Researcher: How does a small helical binder cover a site where leucines and aromatic rings lie among histidines, asparagines and charged side chains? The target is a helix-turn-helix domain-containing protein from Cyanobacteriota, and the minibinder has 79 residues.

Target sequence: MSNIRRITTRERHLILLYSNWDFSMTPTQFYAKWAVSYELIALICSRSDSTVRGWFRNGSNRRYPTHNDLLHLALMDFLLEHFEEIPEQVLHWLHLKHLE

Starting binder: SRLEELIMKLQHALGAIANAMEDLVEEIAEAEEAGDEERAREARDELEFLSNAYKILDLWKMMLMAELEEEEARARRHH

Structure prediction before any mutation:
């Protein structure tokens, strides 16, 4: 028994599950990383251009994305970051399923 | 390894999708109880989208796990 507590397999799984709860990305983070237009961000989130422009307003008229919007941006970020590693089979299935 | 890192990232995304789907199931029940048909329809559409995304990313993870198993088997034979 050192100063470091031993972690069981069950506790390790719980830590992994907890970390997955924050899989999200803000419009500001996404815009800063990928430098894409507000129109493309609207397509990613299935929102109107007006709604997305509201996310980037300053002051009291600023609108905020929902958790679902943050999830869509995180998913697109993951796909873009690993674009060269996406298997052809997965790309084919994405086309057939018409995710949006 | 790179393969293991990608598998872990996919598991992270799958977990987040699963959590969002659980929230949507609850939202559908609440909307139906309130008689809010538009809210219920929108939640069902999003649930279907996330369900499809889960299946696609799970396929990718399974393909990577199969590659990892083959790499480990080949390494064992190399000695």

Modeller: It has to bury the greasy surfaces while leaving polar groups with partners or water. All the structures and outcomes here are computed predictions, not measurements.

Researcher: In the binder's second helix, is E46R harmful or helpful?

Modeller: Very harmful, by prediction. Binder Glu46 hydrogen-bonds to target Asn68 and His72. Arginine is longer, reverses the charge and cannot accept those bonds, which may explain the loss, though the variant has no reliable pose to inspect. Glu46 stays.

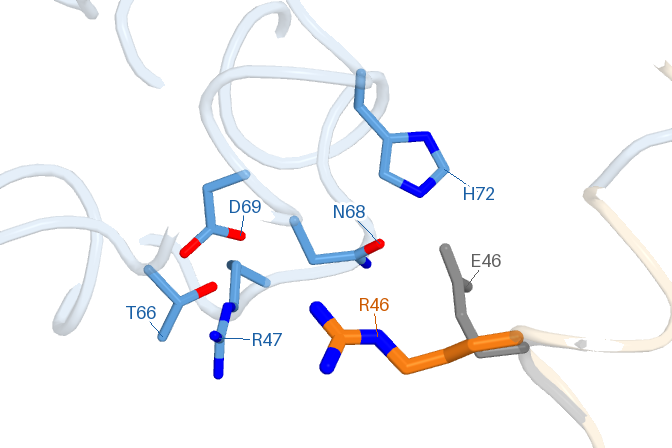
E46R laid onto the earlier design's pose, with the old side chain gray, the new one orange, and target residues including Asn68 and His72 blue. Each close-up shows one of several predicted models, with close polar atoms joined by dashes; the text follows the consensus of the predictions, so the two can differ.

Researcher: And K9G, in the first helix: gain, loss, or wash?

Modeller: A predicted gain, so it is carried forward. Binder Lys9 rests against target Phe78, whereas glycine hardly reaches it. Perhaps the long, charged side chain crowds that ring.

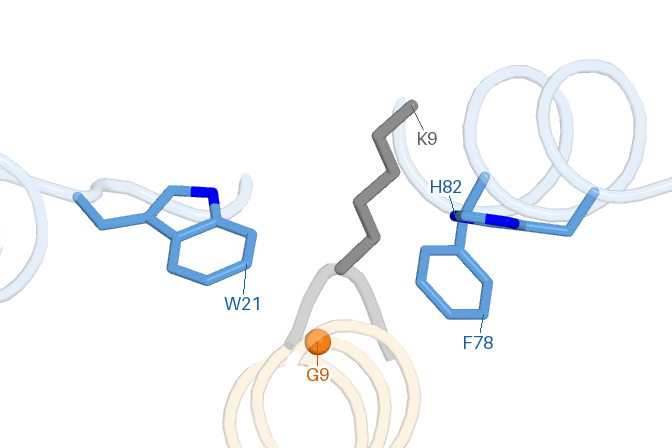
K9G beside target Trp21, Phe78 and His82.

Researcher: Would you expect G9S to destabilise the complex?

Modeller: Yes, it is likely destabilised, and Gly9 stays. Serine restores packing against target Phe78, yet like lysine it fares worse than glycine. That suggests even a small polar side chain is unwelcome here.

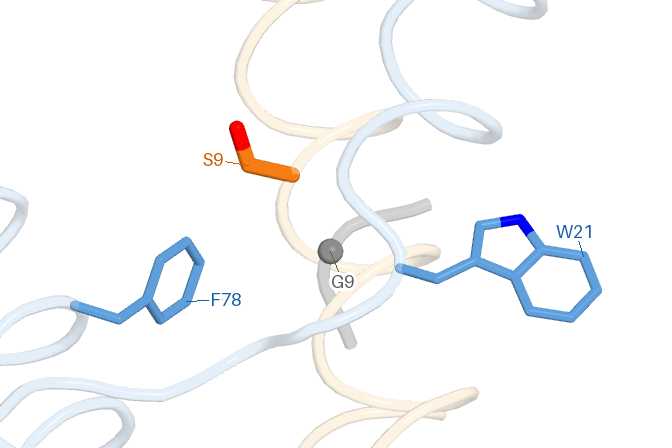
G9S with target Trp21 and Phe78.

Researcher: Is A16L worse at binding than the best design so far?

Modeller: Yes, it is predicted to be far worse. Ala16, in the binder's first helix, sits against target Phe23, and with leucine no dependable pose emerges. Probably a methyl group fits where a branched chain cannot.

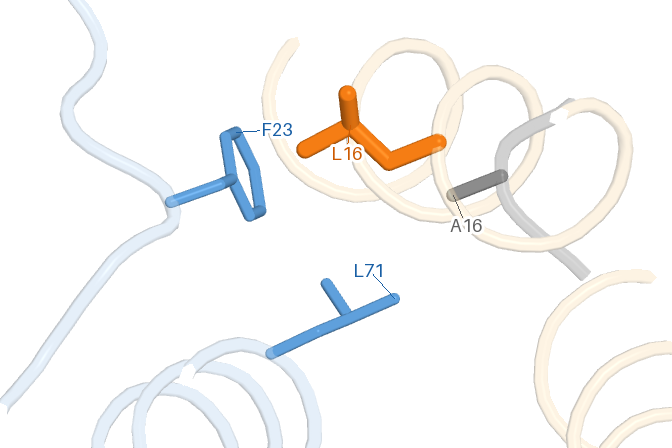
A16L near target Phe23 and Leu71.

Researcher: Does H12R, in the same helix, hurt or help?

Modeller: It is predicted to help, and it is kept. Binder His12 packs against target Phe23, while arginine only grazes Asn20, Asp22 and Phe23. A positive charge near Asp22 could be favorable, but such light contacts don't establish the reason.

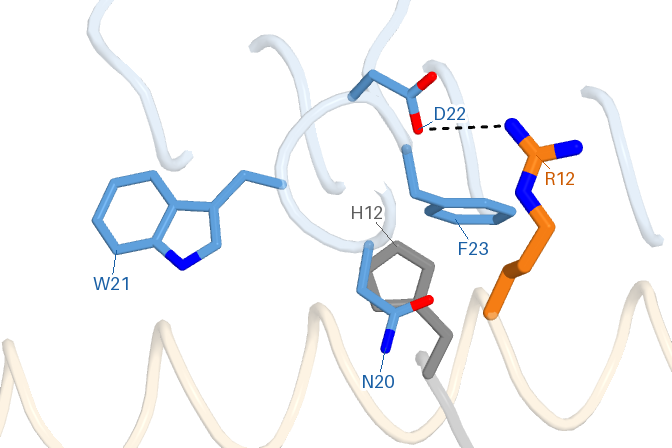
H12R alongside target Asn20, Asp22 and Phe23.

Researcher: Is E46Q a gain, a loss, or a wash?

Modeller: A predicted loss. The binder's glutamine still hydrogen-bonds to target Asn68 and His72, but lacks glutamate's packing against them. Since neutral and positive replacements both do worse, the negative charge probably matters.

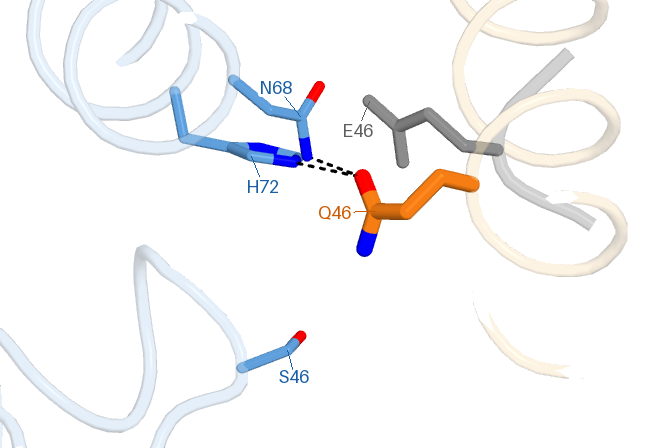
E46Q with target Ser46, Asn68 and His72.

Researcher: Should L6M make the complex less stable?

Modeller: No, stability likely stays about the same. Leu6, in the binder's first helix, touches target Phe78, His82 and Glu85, and methionine keeps the last two. Binder Phe49 also gains contact with target Trp93, and binder Trp60 with His82, perhaps compensating. Leucine is retained.

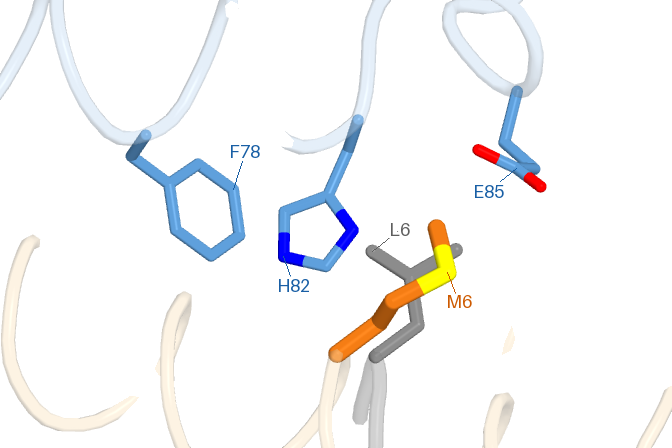
L6M among target Phe78, His82 and Glu85.

Researcher: Does M63V bind less well than the best design so far?

Modeller: Yes, its predicted binding is worse, so Met63 stays. Both side chains reach from the binder's second helix to Pro87 in a target loop, and binder Trp60 even gains contact with target His82. The contacts don't explain this loss.

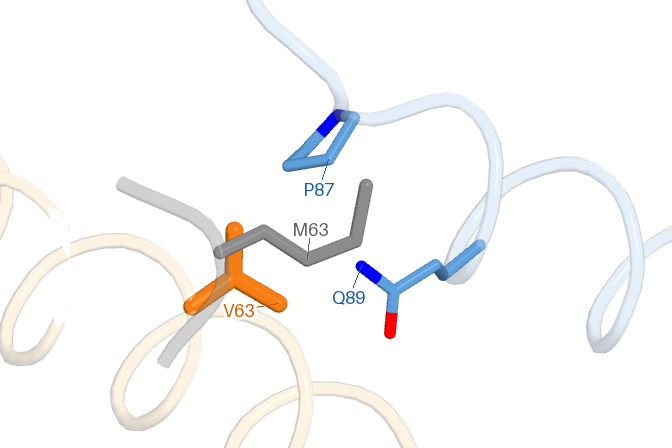
M63V next to target Pro87 and Gln89.

Researcher: Is N52A, also in the second helix, harmful or helpful?

Modeller: Neither, according to the prediction. Binder Asn52 has no consistent partner, while alanine meets target Trp93. That small hydrophobic contact seems to add little, and the substitution is not kept.

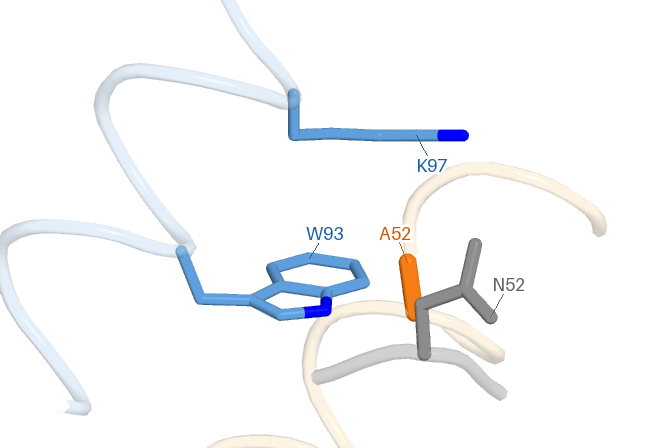
N52A near target Trp93 and Lys97.

Researcher: What about D23M/A53M, one in each helix: gain, loss, or wash?

Modeller: A predicted gain, and both are carried forward. Neither original residue holds a steady contact. Now binder Met23 lies against target His13 and Leu17, and binder Met53 against target Leu94 and Leu99. Binder Asn19 also picks up target Leu16 and Asn20, hydrogen-bonding to the latter. Flexible, nonpolar methionines plausibly suit these leucine-bearing patches, but neither can be credited alone.

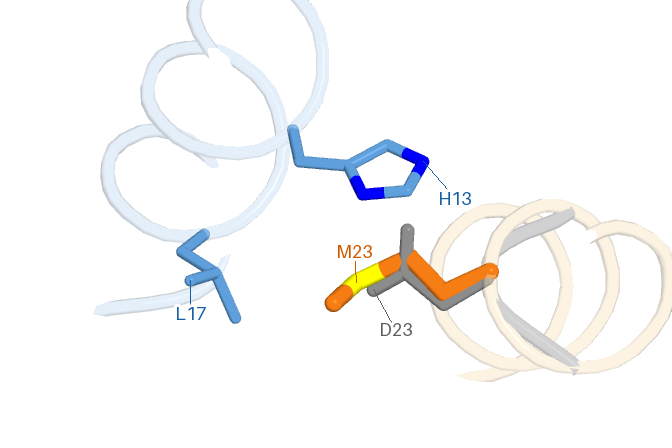
D23M by target His13 and Leu17, with the old binder laid onto the new pose.

Researcher: Would you expect A13Y to destabilise the complex?

Modeller: Yes, a large destabilisation is predicted. Ala13, in the binder's first helix, rests on target Phe23. Tyrosine instead contacts target Ala74, Leu75 and Phe78, with a hydrogen bond to the Ala74 backbone. Meanwhile binder Asn19 loses target Leu16 and Asn20, so the bulky ring may be levering the helix away.

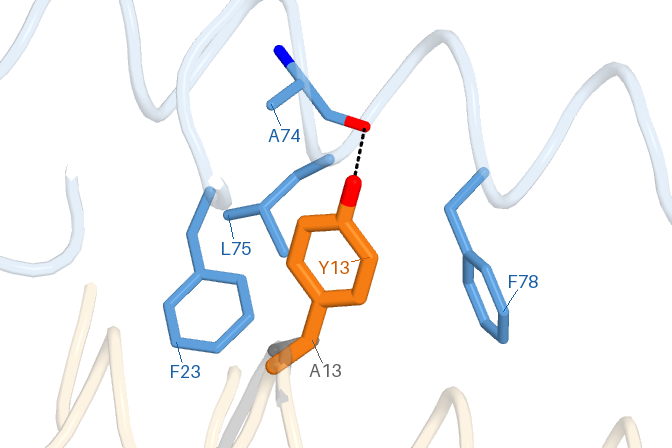
A13Y among target Phe23, Ala74, Leu75 and Phe78.

Researcher: Is R2Y worse at binding than the best design so far?

Modeller: No, they are predicted to be comparable. Arg2, at the start of the binder's first helix, forms a salt bridge with target Glu85. Tyrosine packs against Glu85 and target His82 and hydrogen-bonds to the histidine, apparently an even trade. Arg2 stays.

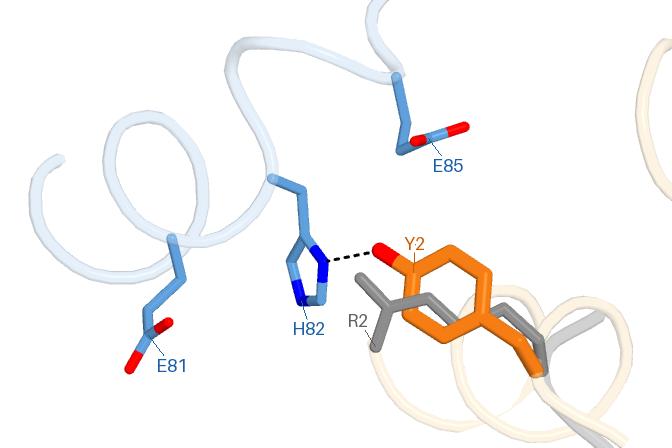
R2Y beside target Glu81, His82 and Glu85.

Researcher: Does L59Q do harm or good?

Modeller: Neither, as modelled, so it is left out. Leu59, in the binder's second helix, only brushes target Trp93, and glutamine makes fuller contact. Possibly offsetting this, binder Asn19 loses target Asn20, and binder Glu26 stops packing against target His13.

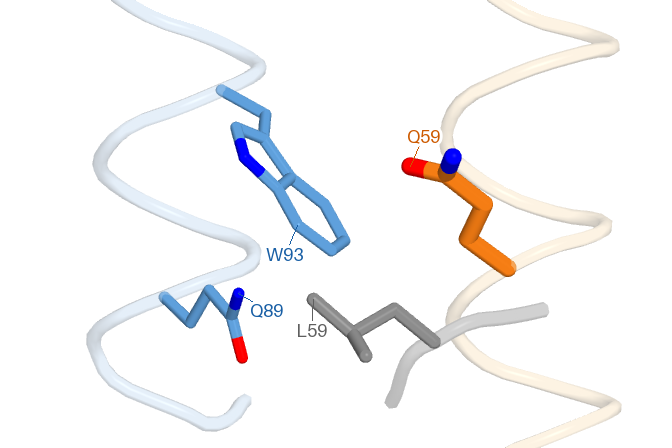
L59Q with target Gln89 and Trp93.

Researcher: Taking M23G/F49R together: gain, loss, or wash?

Modeller: A predicted wash, and neither is adopted. Glycine gives up binder Met23's contacts with target His13 and Leu17. In the second helix, Phe49 lies against target His72 and Leu99, whereas arginine just skims target Ser46. Binder Asn19 loses its packing on target Leu16 and its hydrogen bond to Asn20, and binder Glu22 its salt bridge with target Arg12. The contacts don't show why this costs so little, and one substitution could mask the other.

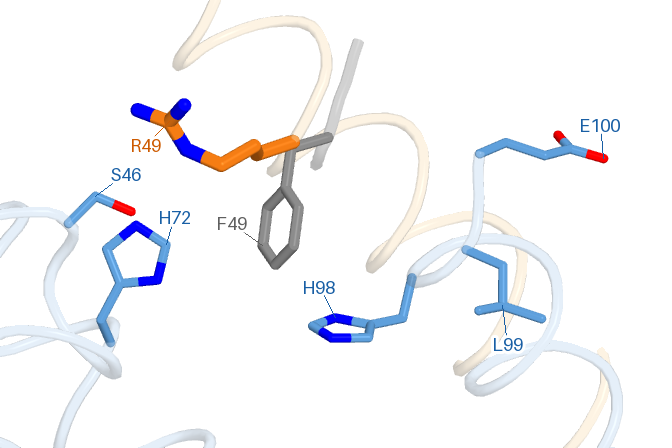
F49R near target Ser46, His72 and Leu99.

Researcher: Is I56G likely to destabilise the complex?

Modeller: No, expected stability is about the same, and Ile56 remains. From the binder's second helix it packs against target Trp93 and Leu94, while glycine scarcely touches them or Val90. Neighbours may compensate: the Asn52 backbone hydrogen-bonds to target Trp93, binder Lys55 leans on that ring, and binder Leu59 reaches Val90. However, binder Phe49 and Met53 lose target Leu99.

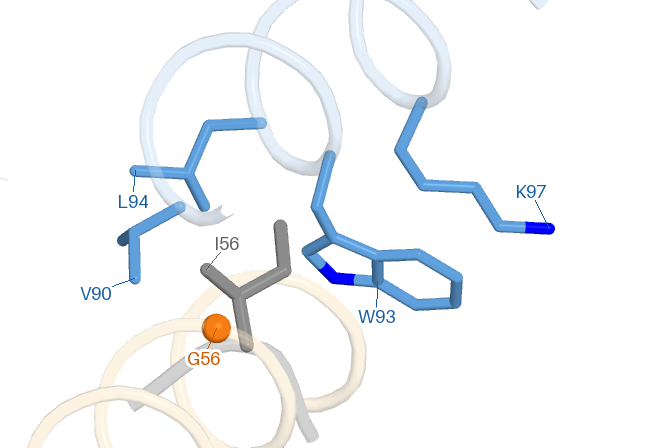
I56G facing target Val90, Trp93 and Leu94.

Researcher: Does W60I bind worse than the best design so far?

Modeller: Yes, far worse in the prediction. Trp60, in the binder's second helix, nestles among target Phe78, Ile86, Pro87 and Val90, and the isoleucine variant cannot be placed with confidence. Isoleucine is hydrophobic too, so the pocket probably needs the breadth of the indole ring.

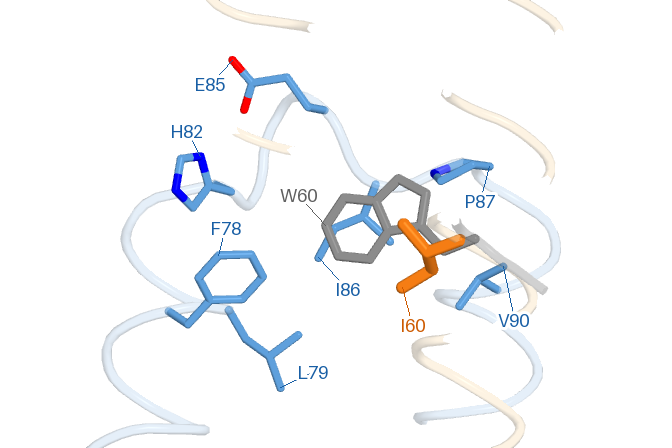
W60I amid target Phe78, Ile86, Pro87 and Val90.

Researcher: Which design ranks highest overall?

Modeller: The one carrying K9G/H12R/D23M/A53M. It is predicted to be far better than the start, with a confidently modelled interface.

Final binder: SRLEELIMGLQRALGAIANAMEMLVEEIAEAEEAGDEERAREARDELEFLSNMYKILDLWKMMLMAELEEEEARARRHH

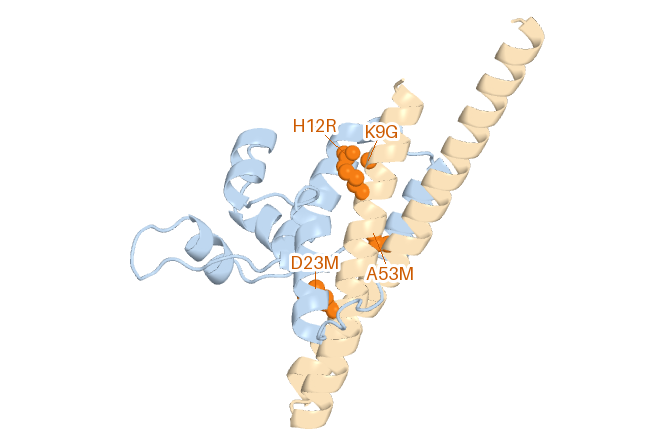
The whole final complex, with the target pale blue, the binder pale orange, and side chains that differ from the start as orange spheres.

Researcher: So what does this target want from a binder?

Modeller: The predictions favor two anchors on the binder's second helix: the large aromatic Trp60 in the hydrophobic pocket, and the acidic Glu46 facing target Asn68 and His72. Along the first helix they favor very small residues, with Gly9 near target Phe78, and Ala13 and Ala16 against target Phe23.

They also prefer arginine to histidine at binder position 12, methionine to valine at 63, and methionines at 23 and 53 as a pair, although Met23 can go when Phe49 also becomes arginine. Binder positions 2, 6, 52, 56 and 59 tolerate the substitutions tried. The changes they argue against are adding bulk at 9, 13 or 16, removing the negative charge at 46, and shrinking Trp60.